Mutating a minibinder against a tRNA methyltransferase

The target is tRNA (guanine(37)-N(1))-methyltransferase from Encephalitozoon cuniculi.

Target sequence: MDVMDDVKSVLCLKALEASNERASDCIQRAGASIRKIPRIPSIIRVKKKYSTFRVLTDTSHDLLVLVNEGFSDGEYVPINVELELCYEYFTYSEVLRRILPEEVQTPSSFEIVGSIVHLNLDGEQMKHKNIIGRVVHDKTGKTVITKIGQISNAYRSFDLEVIGGDPVLETIHREGDILFCIDYRSVYWCSKLQSERAILAGKFKAGEVLCDPFCGVGPVSLPALKKGCRVYSNDLNLRAIECLEKSIKINRLDPRNIEIFNLSANEFLEKMAGRKIDHFFLNLPEHSLDYLRRISAWEGNPLVHCYFFCRSNEDVVQYIFSRTGLRVDPGMLKVVRKVSPSKYMYKLETSSLFLRRGLG

Starting binder sequence: MKRRFKVKVNFSDLLDEFLDFFDEYREDPDSYEFFLHDPDDDATLRITLNDDGTVTVEIDADDPDFIKIILAIVKLFQ

Predicted complex (target, then binder):
């Protein structure tokens, strides 16, 4: 199937012909009668090659000024012009609406991470994934991916399939004033947390010490480093650490203010023992709570930012107690977002001193 | 030849027309600079959205016909 040929169409319009030296007068004479059509210039340069349309009508003049059907002038006599609207003229929605069966809904939104477009296709859309992927790639210039079902396990892991463009899943993604190197297949990235990260970054001050045991590609470590913090960053995933190191280089951040580890969280925290820490950032929501009791004993009273999952049908304070032995005040908790119909992401923010007082 | 002036026009509407008219452009935070690729004409246009909502138009072209065309286009949106 040649999608480019299937969507081409001819648009018939009225236009005034003008040389460059007469063009200003022609445009002024047309005035309010100049016809405006989305994504087509009202004043067409005959010599210019447009990617979105082709002028089929022969003319020896320099310009075509599109006018309404009723335009009349003694000097400038409208001609009929035919414009062939090319594939490039149409949006991905317009193309897909023309080629997909009527009952199949066109994709309405998608997540963009650097050079990657991630589509969540339903069962009917999946039957047409390759043409959808091609069209979205053609219109965005990006690698197009989708999930290949959901592997049934507690960790919500799934495979990705490239359905359009080159199968390149390493990308650079801008969030705020920071560039993140992301190997999208091998590391975690969630664009939905951008607002929460901005709020958190607003809490860091130059000279403060951040400990980030689950740093990933550095969505918190890098903003902290840019603000002049000293940062201790760790992740078990070597690929995430490699991305973090590349990101430090491309942002030209000072590597002397960050120490980077590729250890288990327990080994990492052992190496951090006795160090001055102002902020602990615990963002491994399945397991963050496992470390709270240990951090509650930390000298110097660091502020703890702990992200975790809790089911919607559970008492969050009691859930934390069952996992940690710590009784926390509800005022220390904030809902960050709804993850699924039955699961929320919460943040516990408090000092290590207040955590110790909750031992019970 | 160089022209510089301010007009009260919708920046987005004017921008859309010039994006299609010129061969190449460069985007800055509050302005666009446009270029013609004609061997016989070395023309540039810059439009800038000012804080007060007006648009500054700067034209530098050797061919006075292009200056007149640009001015006529700007006038359509006033």
């Amino acid at each position: 199937m040649d999608v480019m040929d299937d969507v081409k169409s001819v648009l018939c319009l009225k236009a005034l012909e003008a040389s460059n030296e007469r063009a200003s007068d022609c445009i002024q004479r047309a005035g309010a009668s100049i016809r405006k059509i989305p994504r087509i210039p009202s004043i067409i340069r005959v010599k210019k090659k447009y990617s979105t349309f082709r002028v089929l009508t022969d003319t020896s003049h320099d310009l075509l000024v599109l006018v309404n059907e009723g335009f009349s002038d003694g000097e400038y006599v409208p001609i009929n012009v035919e414009l062939e609207l090319c594939y490039e003229y149409f949006t991905y929605s317009e193309v897909l609406r023309r080629i997909l069966p009527e009952e199949v809904q066109t994709p309405s939104s998608f997540e963009i991470v650097g050079s990657i477009v991630h589509l969540n296709l339903d069962g009917e859309q999946m039957k047409h994934k390759n043409i959808i992927g091609r069209v979205v790639h053609d219109k965005t210039g990006k690698t197009v991916i989708t999930k290949i079902g959901q592997i049934s396990n507690a960790y919500r892991s799934f495979d990705l399939e490239v359905i359009g463009g080159d199968p390149v899943l390493e990308t650079i993604h801008r969030e705020g004033d920071i560039l993140f190197c992301i190997d999208y297949r091998s590391v975690y990235w969630c664009s939905k947390l951008q607002s929460e990260r901005a709020i958190l970054a607003g809490k860091f001050k130059a000279g403060e010490v951040l400990c980030d045991p689950f740093c990933g590609v550095g969505p918190v470590s890098l903003p902290a480093l840019k603000k002049g913090c000293r940062v201790y960053s760790n992740d078990l995933n070597l690929r995430a650490i490699e991305c973090l190191e590349k990101s430090i280089k491309i942002n030209r951040l000072d590597p002397r203010n960050i120490e980077i580890f590729n250890l288990s969280a327990n080994e990492f925290l052992e190496k951090m023992a006795g160090r001055k820490i102002d902020h602990f950032f615990l963002n491994l929501p399945e397991h963050s709570l496992d470390y709270l009791r240990r951090i509650s004993a930390w000298e110097g009273n660091p502020l703890v930012h702990c992200y975790f999952f809790c089911r919607s049908n559970e008492d969050v304070v009691q859930y934390i107690f069952s996992r940690t032995g710590l009784r926390v005040d509800p005022g220390m908790l904030k809902v960050v977002r709804k993850v699924s119909p039955s699961k929320y992401m919460y943040k516990l923010e408090t000092s290590s001193l207040f955590l110790r007082r909750g031992l019970g | 030849m160089k022209r510089r002036f301010k007009v009260k026009v919708n920046f987005s509407d004017l921008l859309d027309e010039f994006l299609d008219f010129f061969d190449e452009y460069r985007e800055d935070p509050d302005s666009y600079e446009f270029f013609l690729h004609d061997p016989d004409d070395d023309a540039t246009l810059r439009i800038t959205l000012n804080d007060d909502g007006t648009v500054t138009v700067e034209i530098d072209a050797d061919d006075p016909d292009f200056i007149k065309i640009i001015l006529a286009i700007v006038k359509l949106f006033q």

Every structure and binding outcome described here is a computer prediction, not a measurement.

What does D20Q+L76A do to the starting binder, our first reference? D20, in the binder's first helix, rests on target P41 and makes a backbone hydrogen bond with K48. L76, in its second helix, lies against target I27, G31 and I34.

Predicted binding is stronger, and this mutant becomes the reference. Q20 keeps the old contacts, A76 only grazes target I27, I34 and K36, and binder E17 now leans on target S42. Removing a charge or trimming the leucine may let the helices settle better, but neither mutation can be credited alone.

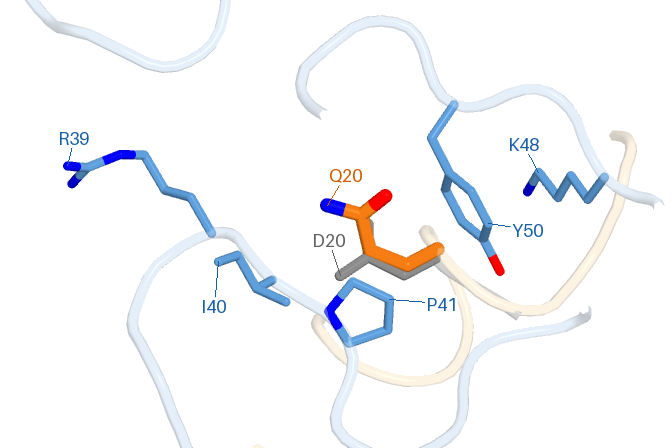
D20Q with target R39, I40, P41, K48 and Y50; in the close-ups, the old side chain is gray, the new one orange and target residues blue. Here and below, any dashes link polar atoms that lie close in one sampled model; the text follows the consensus of the predictions, so the two can differ.

How does D13E+Q20N+R26P compare? Binder D13 and R26 have no lasting target contact, while Q20 touches target P41 and K48.

It comes out ahead in the prediction and is the new reference. E13 reaches target K36 for a salt bridge. N20 nestles against target R39, I40 and P41 and hydrogen-bonds to the I40 backbone, while P26 makes no contact. Binder E17 gains a hydrogen bond to target S42, and binder D23 trades its salt bridge with target R45 for contacts with Y50 and S51. The shorter amide plausibly fits this target loop better, though it is not tested alone.

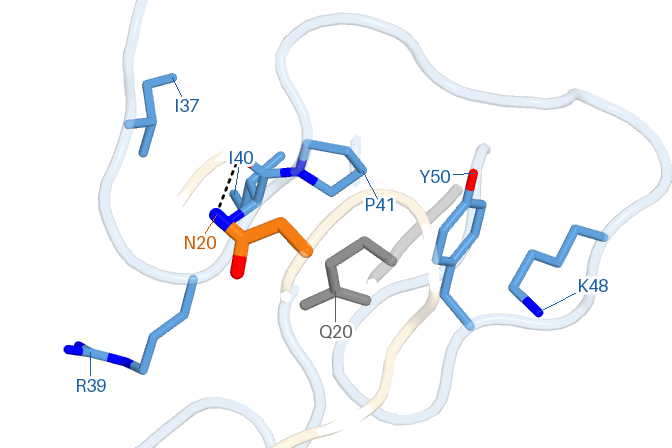
Q20N with target I37, R39, I40, P41, K48 and Y50.

What follows from E17M+K68H+K75Q? Binder E17 sits on target P41 and S42, hydrogen-bonding to S42 and the backbone of S42 and I43. K68 brushes target S24, and K75 lies against Q28.

Predicted binding is much weaker, so the reference stands. The binder shifts, bringing M17 to target I34, H68 to target N20 and Q75 to S24. Methionine cannot reproduce the carboxylate's hydrogen bonds, which may be what unseats the helix.

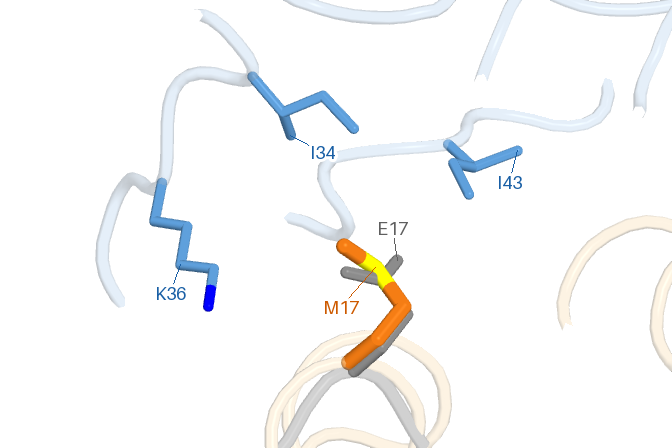
E17M with target I34, K36 and I43, the old binder laid onto the new pose.

How does D23A+I69W+K75Y fare? Binder D23 touches target Y50 and hydrogen-bonds to S51, I69 sits against A23 and L63, and K75 against Q28.

This mutant is expected to be a far weaker binder and is dropped. The model cannot place it with confidence, so there are no new contacts to read. Alanine lacks the group that bonds to S51, and tryptophan may be too large for the isoleucine's site.

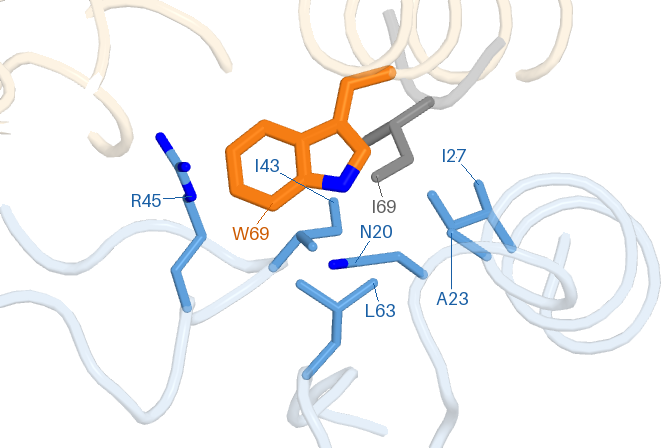
I69W with target N20, A23, I27, I43, R45 and L63.

What about R4K+E13P+K68D? Binder R4 has no regular partner on the target, E13 pairs with K36, and K68 grazes S24.

Predicted binding is about the same, and the reference is kept. K4 and P13 make no lasting contact, and D68 still only skims target S24. The salt bridge to K36 thus seems dispensable, perhaps because water competes for such charge pairs.

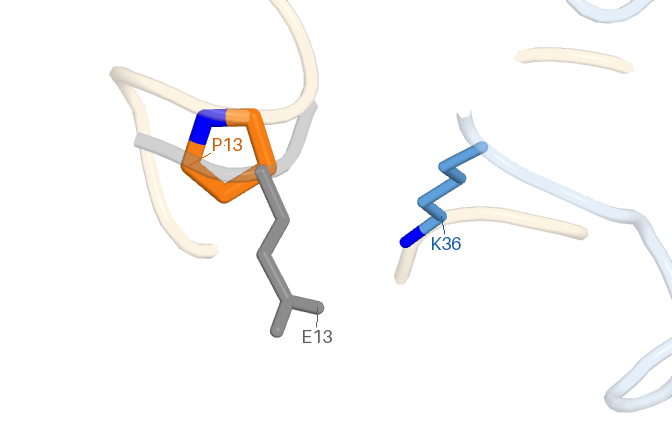
E13P with target K36.

Does D40R+I73K change the picture? D40, in a binder loop, lightly touches target K48, and I73 rests on target I43.

The mutant falls far behind in the prediction, with no reliable placement, and is set aside. Lysine probably puts a charge into a hydrophobic contact, and arginine may be repelled by target K48. Either could account for the loss.

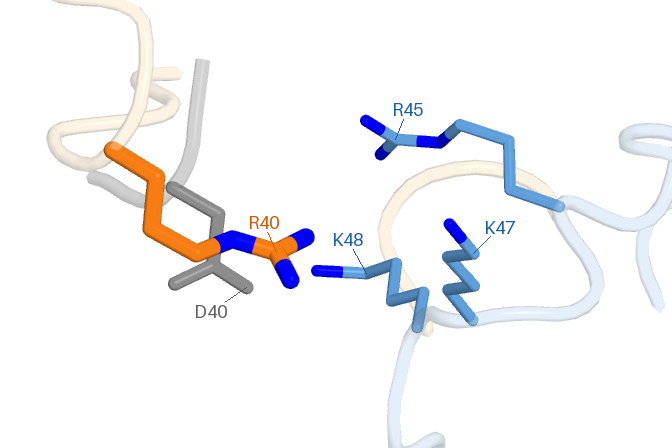
D40R with target R45, K47 and K48, the mutant laid onto the earlier design's pose.

What is the effect of F21Y+D38E? Binder F21 lies on target I43 and R45, with a backbone hydrogen bond to R45, and binder D38 forms a salt bridge with the same arginine.

Expected binding is much weaker, leaving the reference in place. Y21 keeps the phenylalanine's contacts, but E38 loses target R45, as does binder D41. The longer acid may misplace its charge, or the added hydroxyl may disturb the arginine's surroundings.

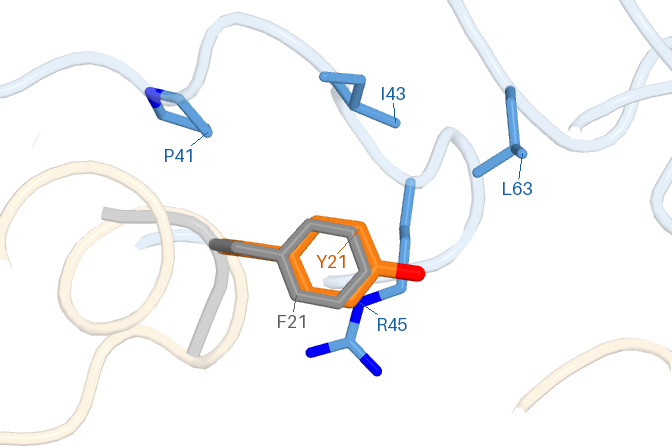
F21Y with target P41, I43, R45 and L63.

Where does D16E+L71F land? Neither binder residue has a persistent target contact.

It draws roughly level in the prediction and is not adopted. E16 just reaches target P38 and R39, and F71 touches nothing on the target. Binder D38 gains a salt bridge to target K48, to no evident benefit. Both mutated positions seem peripheral.

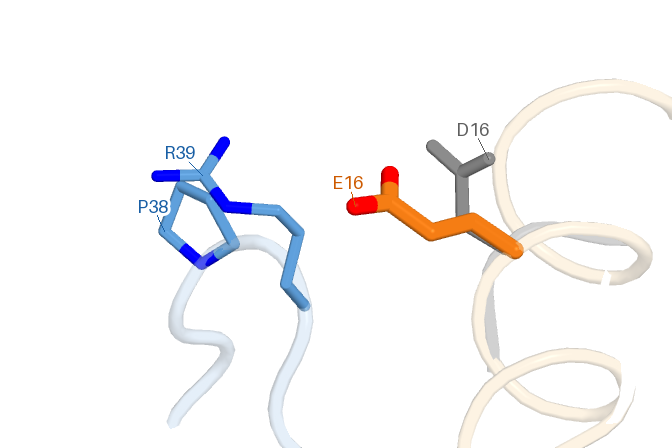
D16E with target P38 and R39.

How does the binder respond to N20D+I69V+A72I? Its N20 lies along target R39, I40 and P41 and bonds to the I40 backbone. I69 contacts target A23 and L63, and A72 contacts S24 and I27.

It is expected to bind far more weakly, and the mutations are discarded. D20 gains a salt bridge with target K36 but loses the backbone bond, likely because aspartate has no amide to donate it. V69 barely reaches its neighbors, I72 brings more bulk to the alanine's site, and binder E17 loses its bond to target I43. The new charge pair apparently cannot offset the poorer fit.

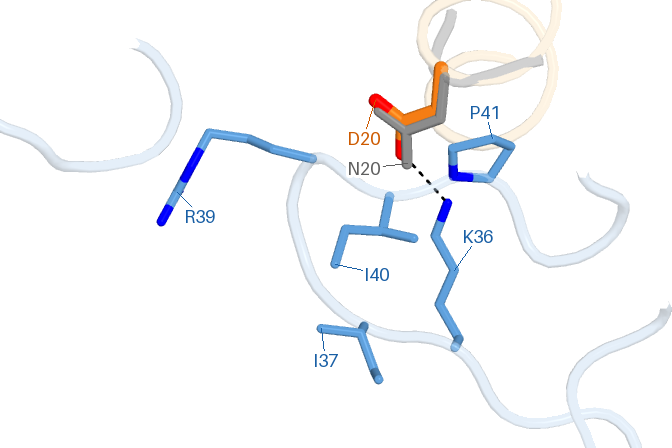
N20D with target K36, I37, R39, I40 and P41.

What happens with E17W+Y25W+A76W? Binder E17 holds the target backbone at S42 and I43, Y25 grazes R39, and A76 grazes I27 and I34.

The prediction puts this mutant far behind, so the reference remains. W17 covers target P41, S42 and I43 without the glutamate's hydrogen bonds. W25 meets target T52, and W76 touches I34, K36 and S42 and bonds to the G31 backbone. Meanwhile binder I73 loses target I43, suggesting that the bulky rings displace better contacts.

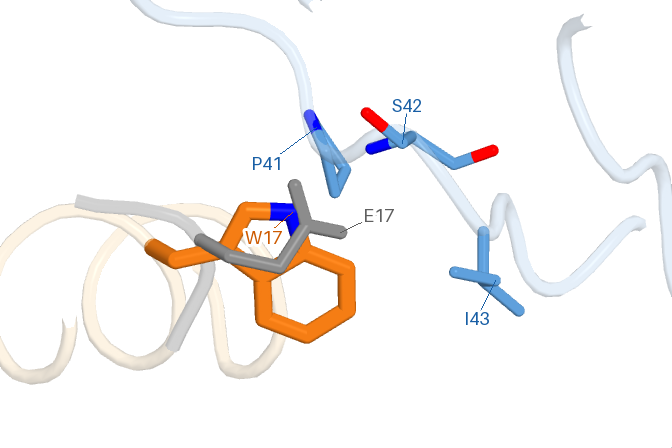
E17W with target P41, S42 and I43.

What does Y25F+D41Y+A76L bring? Binder Y25 and A76 touch the target only lightly, at R39 and at I27 and I34 respectively, while D41 pairs with R45.

Predicted binding is essentially unchanged, and so is the reference. F25 rests on target S51 and T52, Y41 hydrogen-bonds to target N20, and L76 regains I27, G31 and I34. Binder E17 loses target P41 and its bond to I43, so gains and losses may cancel. Neither D41 nor A76 looks essential.

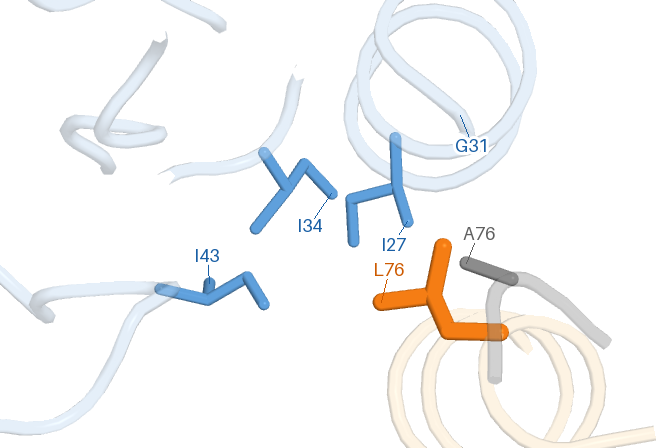
A76L with target I27, G31, I34 and I43.

How does F11Y+L71F measure up? Neither old binder side chain engages the target consistently.

It is expected to bind about as well as the reference, which stays. The new rings make no lasting target contact either, which probably explains the tie.

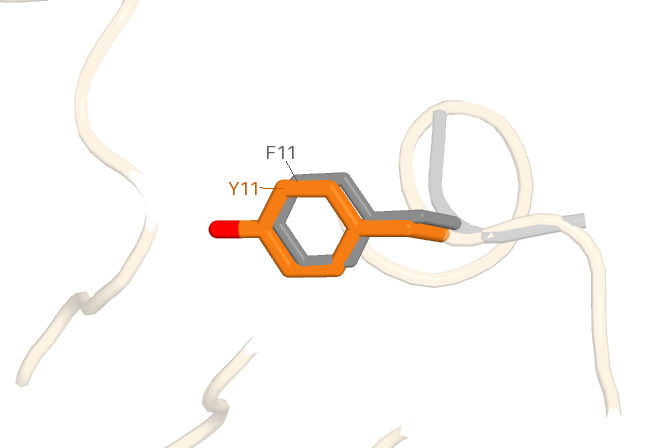
F11Y, with no target residue near enough to draw.

What comes of E17R+F22W? Binder E17 hydrogen-bonds to target S42 and I43, and F22 brushes R45 and K48.

Predicted binding is far weaker, with no trustworthy complex, and the mutant is not kept. Arginine donates hydrogen bonds where glutamate accepts them, and brings positive charge near target K36. That is a likely cause, though the larger ring at 22 may contribute.

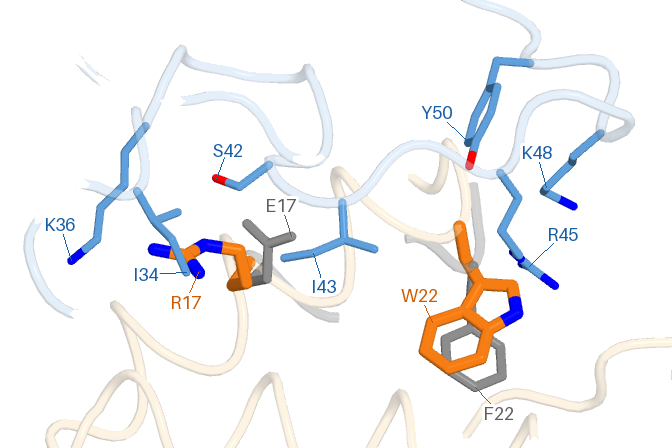
E17R+F22W with target I34, K36, S42, I43, R45, K48 and Y50, the mutant laid onto the earlier design's pose.

What does E17Y+D41S do? Binder E17 grips the target loop at P41 to I43, and D41 forms a salt bridge with R45.

This mutant comes out far behind in the prediction and cannot be confidently placed, so the reference holds. Since an earlier mutant loses D41 without net harm, suspicion falls on the tyrosine, which probably cannot match the carboxylate's fit against the loop.

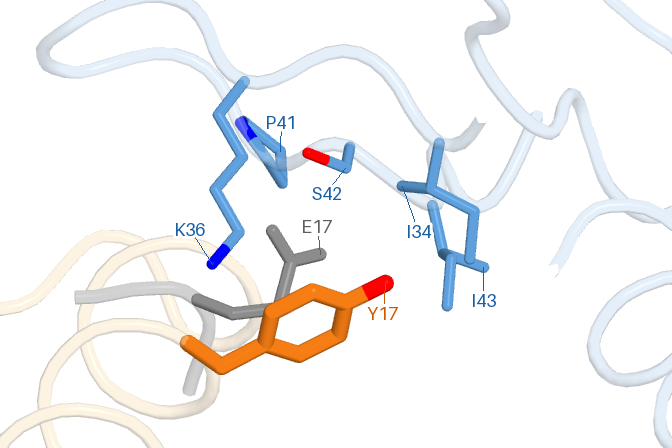
E17Y with target I34, K36, P41, S42 and I43.

The best design overall is the reference established by the second mutant, carrying D13E+D20N+R26P+L76A relative to the start. It is expected to be a much stronger binder than the starting design, and its interface is modelled with confidence.

Final binder sequence: MKRRFKVKVNFSELLDEFLNFFDEYPEDPDSYEFFLHDPDDDATLRITLNDDGTVTVEIDADDPDFIKIILAIVKAFQ

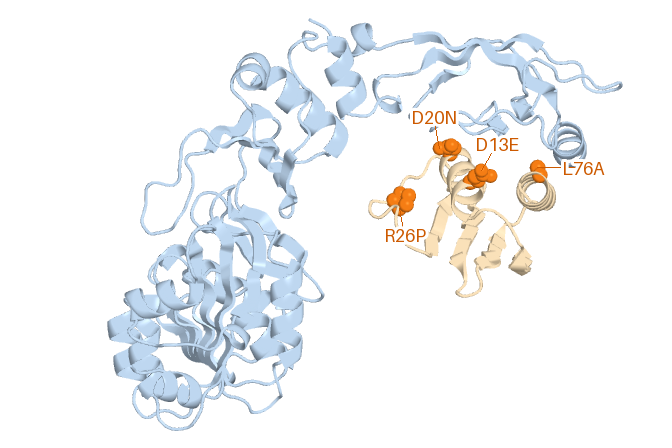
The whole final complex, with the target pale blue, the binder pale orange and side chains that differ from the start as orange spheres.

Against this target, the predictions favor precise hydrogen bonds to the loop running from R39 into I43. Glutamate at binder position 17 has the best support, since every mutant replacing it does far worse in the prediction, although each carries other mutations too. Asparagine at 20 adds a bond to the target's I40 backbone. Phenylalanine at 21 covers target I43 and R45, while aspartates at 23 and 38 meet S51 and R45.

On the binder's second helix, the predictions favor a snug hydrophobic face: isoleucine at 69 against target A23 and L63, alanine at 72 against S24 and I27, and isoleucine at 73 against I43. Binder positions 4, 11, 13, 16, 25, 41, 68, 71 and 76 tolerate at least some substitutions. The changes they suggest avoiding are loss of the carboxylate at 17, a charge at 73, resized side chains at 69 and 72, and positive charge facing the target's lysines. Extra bulk or another salt bridge does not seem worth disturbing the contacts already in place.